Designing a nanobody against a bacterial PEP-utilizing enzyme

The target was a bacterial PEP-utilizing enzyme, or possibly one domain of it. The site combined strand residues, two helical segments and nearby loops, offering both hydrophobic side chains and exposed backbone.

Target sequence: MNRMSDPLVSGIGVCPGVVRGEAKVLRSERDIEELRPGKIIVIPHSSPLYAVALMSASGVICENGGRLSHICTIAMEMGIPCITQATRAMEIILDGQTVFLDASSGLVYDDSIKGL

Starting nanobody: QVQLVESGGGSVQAGGSLRLSCVASGDISSLNLLGWFRQAPGKEREGVAALNKDKGILYYADSVKGRFTVSLDNAKNTVYLQMNSLKPEDTALYYCAATSRKFGRPLKPEAYDYWGQGTQVTVSA

Computed backbone of the complex, before any changes:
Amino acid sequence: MNRMSDPLVSGIGVCPGVVRGEAKVLRSERDIEELRPGKIIVIPHSSPLYAVALMSASGVICENGGRLSHICTIAMEMGIPCITQATRAMEIILDGQTVFLDASSGLVYDDSIKGL
Amino acid sequence: QVQLVESGGGSVQAGGSLRLSCVASGDISSLNLLGWFRQAPGKEREGVAALNKDKGILYYADSVKGRFTVSLDNAKNTVYLQMNSLKPEDTALYYCAATSRKFGRPLKPEAYDYWGQGTQVTVSA
């Protein structure tokens, strides 16, 4: 019996790793100011605005951008699981949603109520 | 200032399982990455699995993903490597490693400052 649902989104793995955590969808500077350590951040693109958030993040789901963007490069250097080109991630992933990020496979799963 | 002691190695037939343990002691409160490496005769040491203690991130080499599981028991300061569905290709000396560095690639030996002496795993066909 398959205990995993279909992925919420998929993208290109930039920095490998698997992590379970609460998503924080970053739309504004206020969202960044409210960010607590250990969240899986969801961002629309590589921007200096989000680089500070990366330092406290446990994972990164980036909607747009190439593998060599500054956010992806920093994630690789810090060993933070990171995917990019996760089309519609900002729309599909809900702020506060518990997700399972498998950046090695480029897949994100809903894990909000399962003890996986 | 950090000591790592591996145990749990041994001989097993292909398809079998082993659980490796690594007890960390000394000045361990600042450790960030804890990892397992292996080295077969004539080969370079390679990363097998690792974890980031503070962020809860797990890392696996492609060759072991789905078969091996790394975990940490904070109360015992012990890192485990559960190895299932073992293959002869998994035969190697397995090392526990640790570092307090906040940067570095978790499956690369260069990221790690402290090393155990290793425990042998032998998988026969």
């Amino acid at each position: 019996m398959n205990r995993m649902s279909d992925p919420l989104v998929s993208g290109i793995g930039v920095c490998p790793g698997v992590v379970r955590g609460e998503a924080k969808v970053l739309r504004s500077e206020r969202d960044i100011e409210e960010l607590r350590p250990g969240k899986i951040i969801v961002i629309p693109h590589s921007s200096p605005l989000y680089a500070v958030a990366l330092m406290s993040a446990s994972g990164v789901i980036c909607e747009n951008g190439g593998r060599l963007s500054h956010i992806c490069t920093i994630a690789m250097e810090m060993g933070i699981p990171c995917i990019t080109q996760a089309t519609r991630a900002m729309e599909i992933i809900l702020d506060g949603q518990t997700v399972f990020l498998d950046a090695s496979s480029g897949l994100v799963y809903d894990d909000s109520i399962k003890g996986l | 200032q950090v000591q790592l002691v591996e145990s749990g190695g041994g001989s097993v037939q292909a398809g079998g399982s082993l659980r490796l343990s690594c007890v960390a002691s000394g000045d361990i409160s600042s450790l960030n990455l804890l990892g397992w490496f292996r080295q077969a005769p004539g080969k370079e040491r390679e990363g097998v699995a690792a974890l980031n203690k503070d962020k809860g991130i797990l890392y696996y080499a492609d060759s072991v993903k789905g078969r091996f599981t790394v975990s940490l028991d904070n109360a015992k300061n012990t890192v485990y490597l559960q190895m299932n569905s073992l293959k002869p290709e998994d035969t190697a000396l397995y090392y526990c490693a640790a570092t307090s560095r906040k940067f570095g690639r978790p499956l690369k030996p260069e990221a790690y400052d402290y090393w155990g002496q290793g425990t042998q795993v032998t998988v026969s066909a």

All structures and outcomes here were computed, not measured in an assay. Numbering is sequential along each chain and follows no antibody scheme.

At the start, the binder leaned mostly on CDR2, through Lys55, Ile57, Leu58 and Tyr59. Its framework Lys65 formed a salt bridge with target Asp102 and a hydrogen bond with target Ser105, while Phe103 in CDR3 rested on target Met78. Each round altered the template, meaning the best design so far.

Round 1 changed asparagine 52 to arginine and lysine 55 to arginine, both in CDR2. Asn52 had no steady partner, while Lys55 hydrogen-bonded to target Ala57 and Ser58. Predicted binding with the pair improved, and this became the template. Arg52 reached the backbone of target Met78, and Arg55 bonded to the backbone of target Met55 and Ala57. Binder Phe103 also gained target Met55, and binder Gly104 formed a backbone hydrogen bond with target Met78. Arginine's several donors plausibly suited the exposed carbonyls, but this round alone could not apportion the credit.

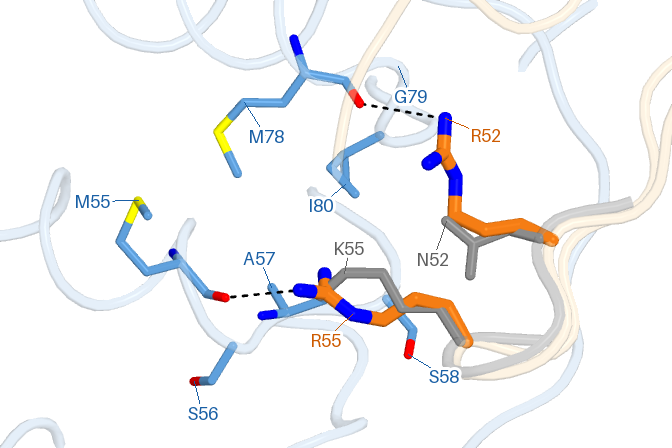
Asparagine 52 and lysine 55 to arginine, with old side chains gray, new ones orange and target residues, including Met55, Ala57 and Met78, blue. Throughout, dashed lines are the polar contacts of just the one model drawn; the discussion ignores those that don't recur across predictions.

Round 2 changed glycine 104 to glutamate in CDR3, where the backbone bonded to that of target Met78. The mutation was predicted to destabilize the complex and was dropped. Glu104 only grazed target Glu77, Met78 and Gly79, and the bond was gone. A side chain may have hindered the close approach, perhaps with added repulsion from Glu77.

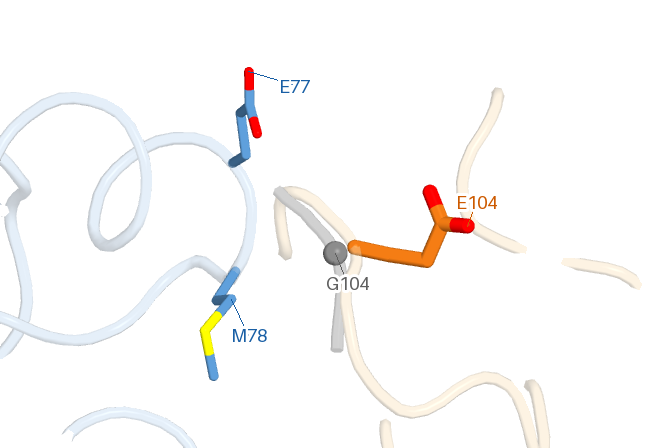
Glycine 104 to glutamate, with target Glu77 and Met78.

Round 3 changed isoleucine 57 to tryptophan in CDR2. The isoleucine lay against target Val19, Ser58 and Pro81. With tryptophan in the binder, predicted affinity fell sharply, and the template stood. The variant could not be placed with confidence, so its contacts were unknown, but the indole was probably too large for this patch.

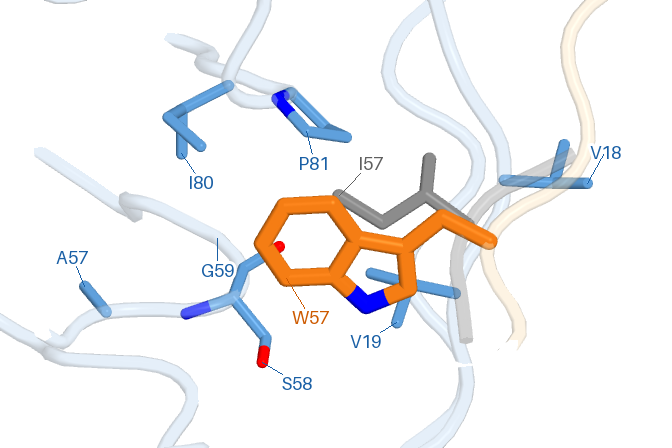
Isoleucine 57 to tryptophan, laid onto the template's pose beside target Val19, Ser58 and Pro81.

Round 4 tried isoleucine 57 to proline, at the same contact with target Val19, Ser58 and Pro81. This made modelled binding far worse and was discarded. No reliable pose emerged. Proline reaches less far and restricts the backbone, which could have disturbed both the packing and the main-chain bond made by the next binder residue.

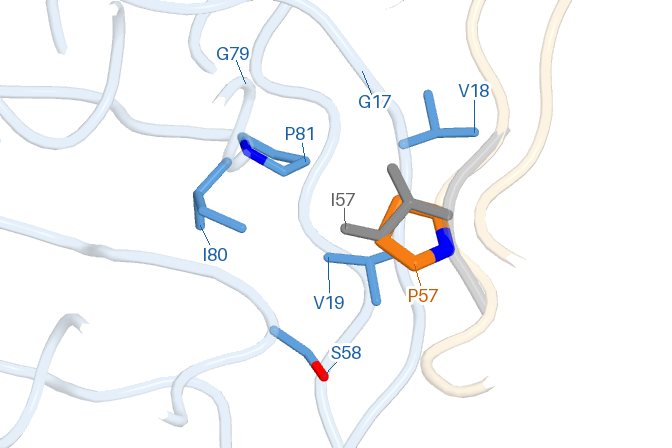
Isoleucine 57 to proline, with target Val18, Val19, Ser58 and Pro81.

Round 5 changed proline 106 to glycine in CDR3, where the ring just brushed target Gly79. Predicted binding improved, and Gly106 entered the template. The glycine had no steady contact with the target, so contacts did not explain the gain. Possibly a freer backbone let the loop settle more comfortably.

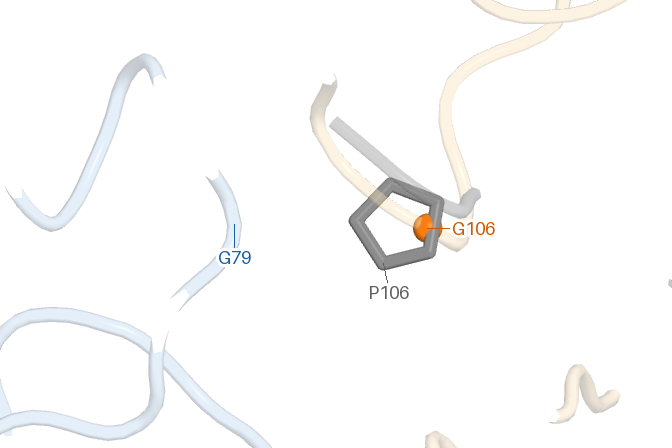
Proline 106 to glycine, with target Gly79.

Round 6 changed glycine 104 to tryptophan, at the backbone bond to target Met78. The computed outcome was a greatly destabilized complex, so glycine stayed. Trp104 lay on target Gly79 without that bond, binder Phe103 lost target Met55 and Met78, and binder Arg55 lost target Ser56. A new contact between binder Lys65 and target Ser104 did not compensate. Since glutamate had also fared poorly, the position seemed to have little room for a side chain, charged or not.

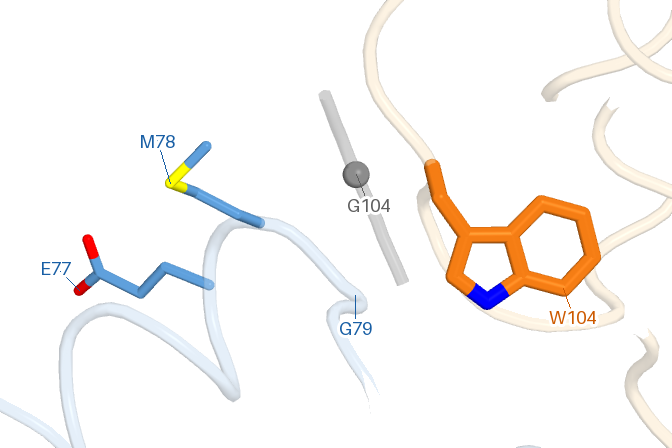
Glycine 104 to tryptophan, with target Glu77, Met78 and Gly79.

Round 7 changed leucine 58 to glycine in CDR2. The leucine both packed against target Val18 and paired with it backbone to backbone. With glycine in place, expected affinity dropped steeply, and the template was kept. The prediction gave no dependable arrangement of the two chains. Either lost packing or a slacker backbone could have been responsible.

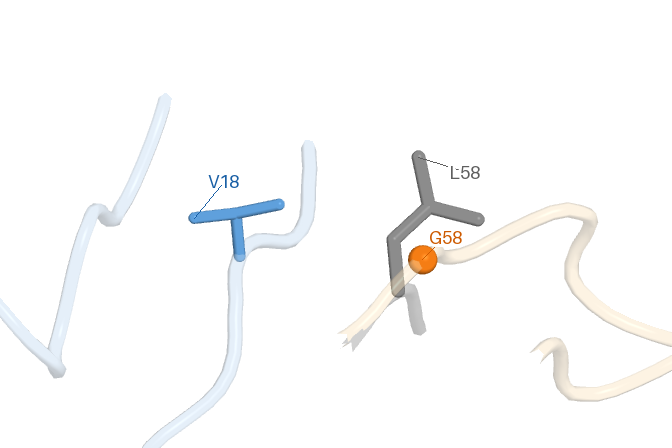
Leucine 58 to glycine, laid onto the template's pose beside target Val18.

Round 8 changed arginine 105 to valine in CDR3, replacing a side chain that rested on target Met76. The mutation worsened predicted binding and was not kept. Val105 scarcely reached Met76, and binder Phe103 lost its contact with target Met55. That second loss suggested that the branched valine had shifted the surrounding loop.

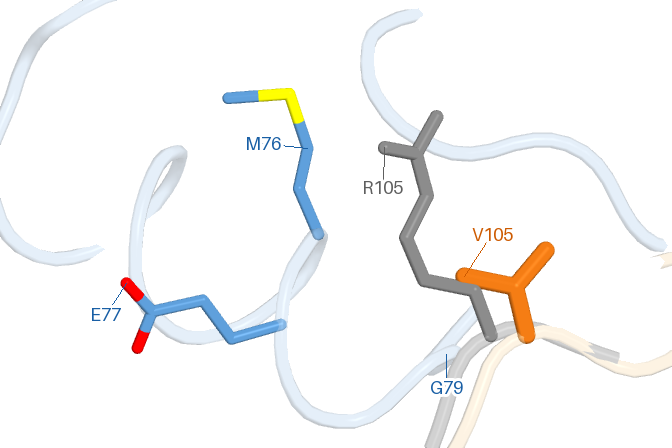
Arginine 105 to valine, with target Met76, Glu77 and Gly79.

Round 9 changed glycine 56 to tryptophan, at a CDR2 position in glancing contact with target Val18 and Val19. Modelled binding worsened, leaving the template as it was. For all its size, Trp56 only skimmed the same valines. The contacts offered no explanation, though the loop may have preferred a backbone shape that comes easily to glycine.

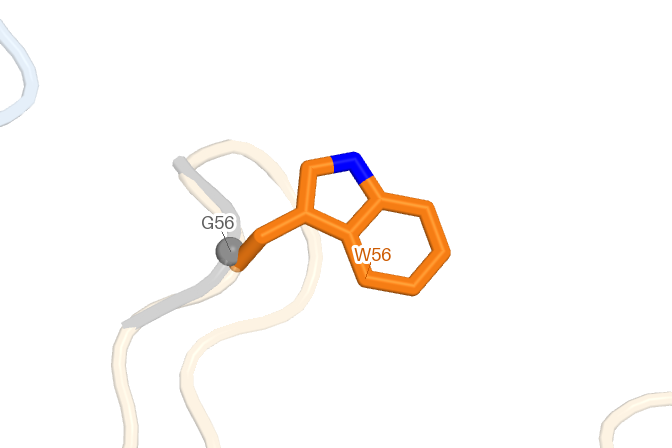
Glycine 56 to tryptophan, with no target residue near enough to draw.

Round 10 changed leucine 58 to histidine, again at the packing contact and backbone bond with target Val18. The predicted stability of the complex was about unchanged, and the template retained leucine. His58 gave up the packing but preserved the hydrogen bond. This suggested that the main chain mattered most, and that glycine's trouble had been flexibility.

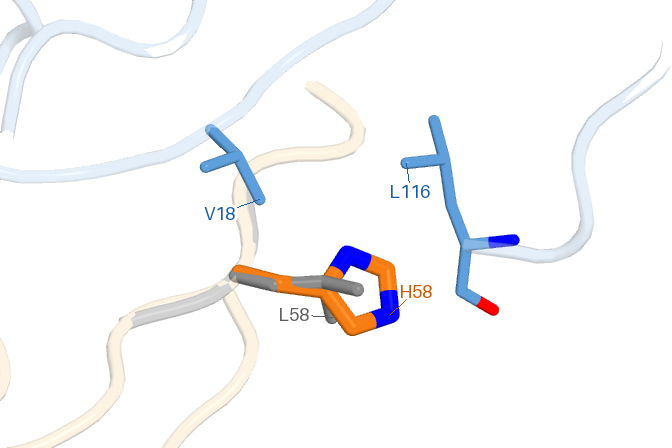
Leucine 58 to histidine, with target Val18 and Leu116.

Round 11 reverted arginine 52 to asparagine, removing the side chain that bonded to the backbone of target Met78. With asparagine restored, computed affinity roughly held, and Arg52 remained in the template. Asn52 had no steady contact, and binder Arg55 no longer lay against target Ser56. Both interactions therefore looked dispensable, pointing to Arg55 as the likelier source of the gain in round 1.

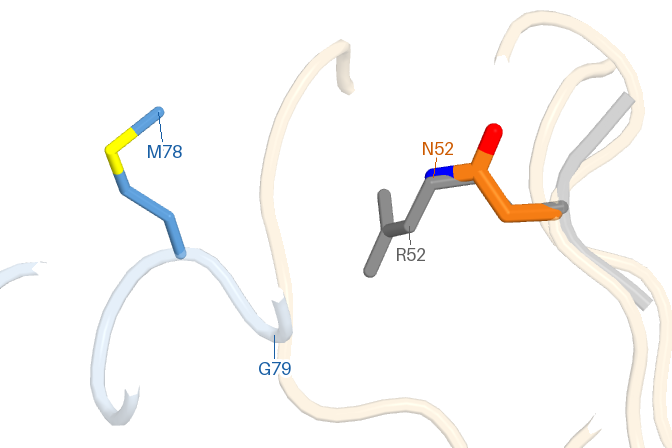
Arginine 52 to asparagine, with target Met78 and Gly79.

Round 12 changed arginine 55 to tyrosine. The arginine bonded to the backbone of target Met55 and Ala57, lay along target Ser56 and Ser58, and bonded to that last serine through its own backbone. The swap made predicted binding much worse and was rejected. The binder adopted a different pose, with Tyr55 against target Gly17 and Val18. A rigid ring with one hydroxyl presumably could not replace arginine's spread of donors.

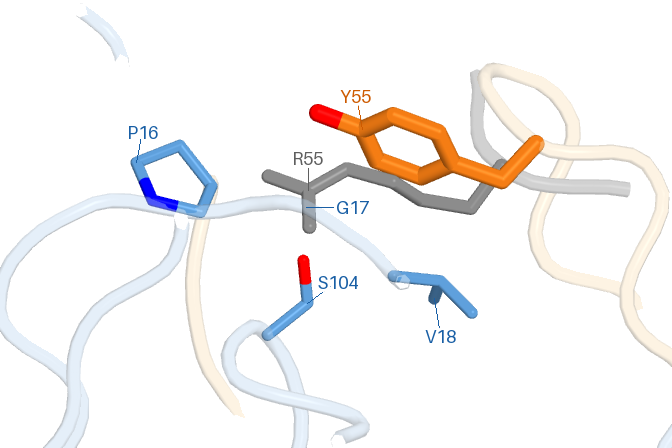
Arginine 55 to tyrosine, with the old binder laid onto the variant's pose near target Pro16, Gly17 and Val18.

Round 13 changed leucine 58 to glutamate, putting a charge where leucine had met target Val18. Predicted binding stayed about level, and the template did not change. Like histidine, Glu58 kept the backbone bond without the packing. Two quite different polar residues had now served, strengthening the case that this position mainly supplied backbone geometry.

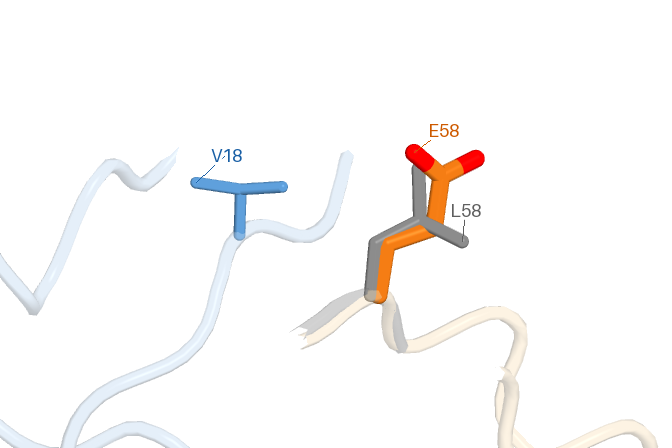
Leucine 58 to glutamate, with target Val18.

Round 14 changed tyrosine 59 to asparagine in CDR2. The tyrosine lay over target Gly17 and Gly79 and hydrogen-bonded to the latter's backbone. The complex was predicted to be strongly destabilized, so tyrosine stayed. There was no trustworthy pose to inspect. Glycines leave backbone open for a flat ring to cover, and asparagine was probably too short to cover it or reach the bond.

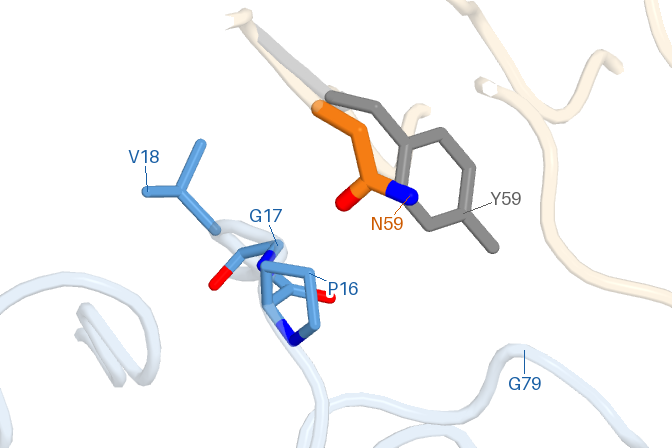
Tyrosine 59 to asparagine, laid onto the template's pose beside target Gly17 and Gly79.

Round 15 tried tyrosine 59 to lysine, replacing the same ring over target Gly17 and Gly79. With lysine in the binder, expected affinity fell heavily, and the variant was set aside. Its placement was again uncertain. Length and a hydrogen-bond donor were apparently not enough without the aromatic face.

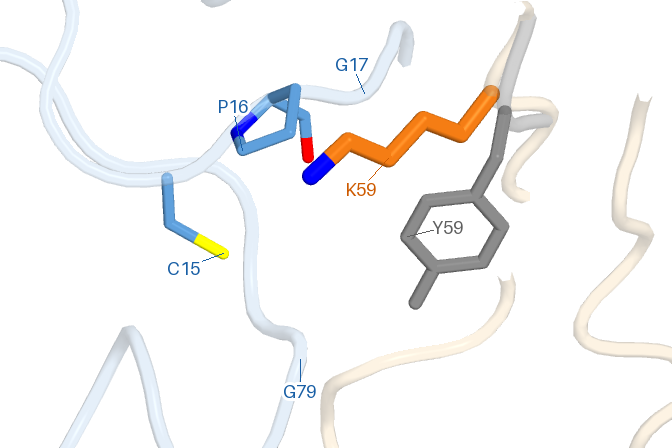
Tyrosine 59 to lysine, laid onto the template's pose beside target Pro16, Gly17 and Gly79.

Round 16 changed phenylalanine 103 to glutamine in CDR3, where the ring sat against target Met55 and Met78. This weakened modelled binding and was not carried forward. Gln103 retained only Met78, while binder Gly104 lost its backbone bond and binder Arg55 lost target Ser56. Methionines pack well against aromatic rings, and a polar amide likely anchored the loop less firmly.

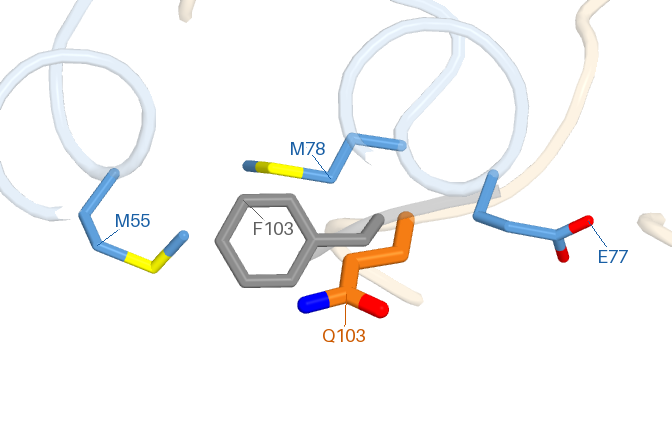
Phenylalanine 103 to glutamine, with target Met55, Glu77 and Met78.

Round 17 combined isoleucine 57 to alanine with leucine 58 to glutamate. In this template Ile57 touched target Val19, Ile80 and Pro81, and Leu58 paired with target Val18. Predicted binding with the two was far worse, and neither was kept. No convincing pose was found. Because Glu58 alone had been tolerated, suspicion fell on the loss of hydrophobic bulk at binder position 57, although alanine was never tested by itself.

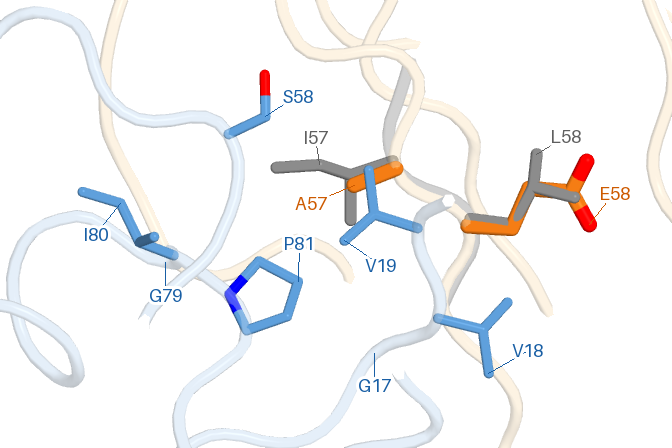
Isoleucine 57 to alanine and leucine 58 to glutamate, laid onto the template's pose beside target Val18, Val19, Ile80 and Pro81.

Round 18 changed arginine 105 to proline, at the contact with target Met76. The mutation was predicted to stabilize the complex and joined the template. Pro105 only brushed target Met76, Glu77 and Gly79, so direct contacts did not account for the gain. Valine had given up the same packing with the opposite result, which suggested that loop shape decided the matter, with proline perhaps holding CDR3 in a useful conformation.

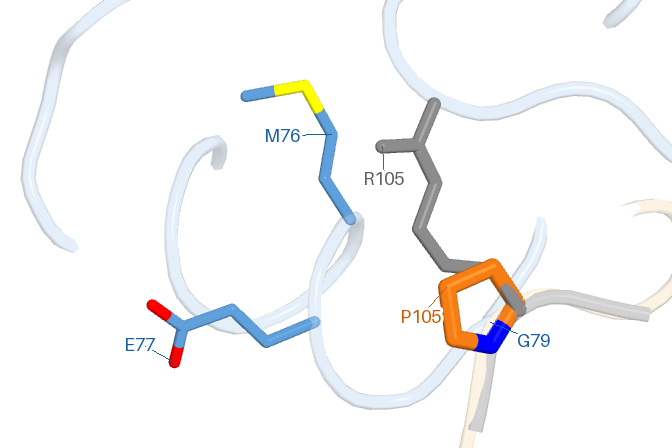
Arginine 105 to proline, with target Met76, Glu77 and Gly79.

That design was the best overall, differing from the start by Arg52, Arg55, Pro105 and Gly106. Its interface was modelled with confidence, and its predicted binding was far better than that of the starting nanobody.

Final sequence: QVQLVESGGGSVQAGGSLRLSCVASGDISSLNLLGWFRQAPGKEREGVAALRKDRGILYYADSVKGRFTVSLDNAKNTVYLQMNSLKPEDTALYYCAATSRKFGPGLKPEAYDYWGQGTQVTVSA

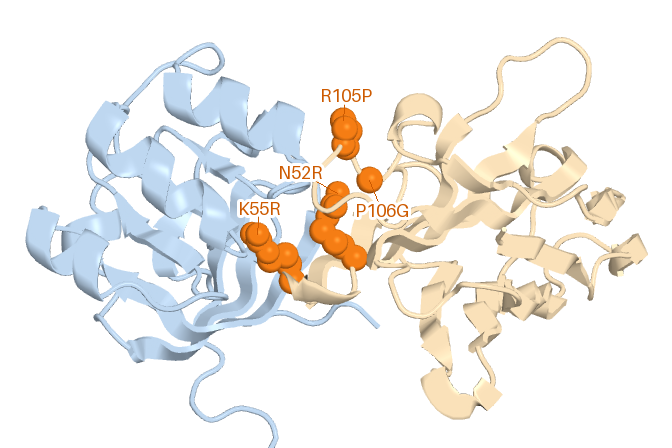
The whole final complex, with the target pale blue, the binder pale orange and the side chains that differ from the start as orange spheres.

For this target, the predictions favored a binder that met exposed backbone with hydrogen bonds and covered the hydrophobic patches with side chains of fitting size. In CDR2, that meant arginine at 55 for the backbone of target Met55 and Ala57, a medium-sized aliphatic residue like isoleucine at 57 for target Val19 and Pro81, and tyrosine at 59 for target Gly17 and Gly79. Binder position 58 accepted leucine, histidine or glutamate, all of which kept the backbone pairing with target Val18, and binder position 52 took arginine or asparagine. Framework Lys65 retained its salt bridge to target Asp102 but was never varied.

In CDR3, the predictions favored an aromatic ring at 103 against the two target methionines, glycine at 104 for the close backbone approach, and proline then glycine at 105 and 106, probably for loop shape. They argued against adding side chains at binder positions 56 or 104, removing the one at 58, placing tryptophan or proline at 57 or valine at 105, and giving up the arginine at 55 or the rings at 59 and 103.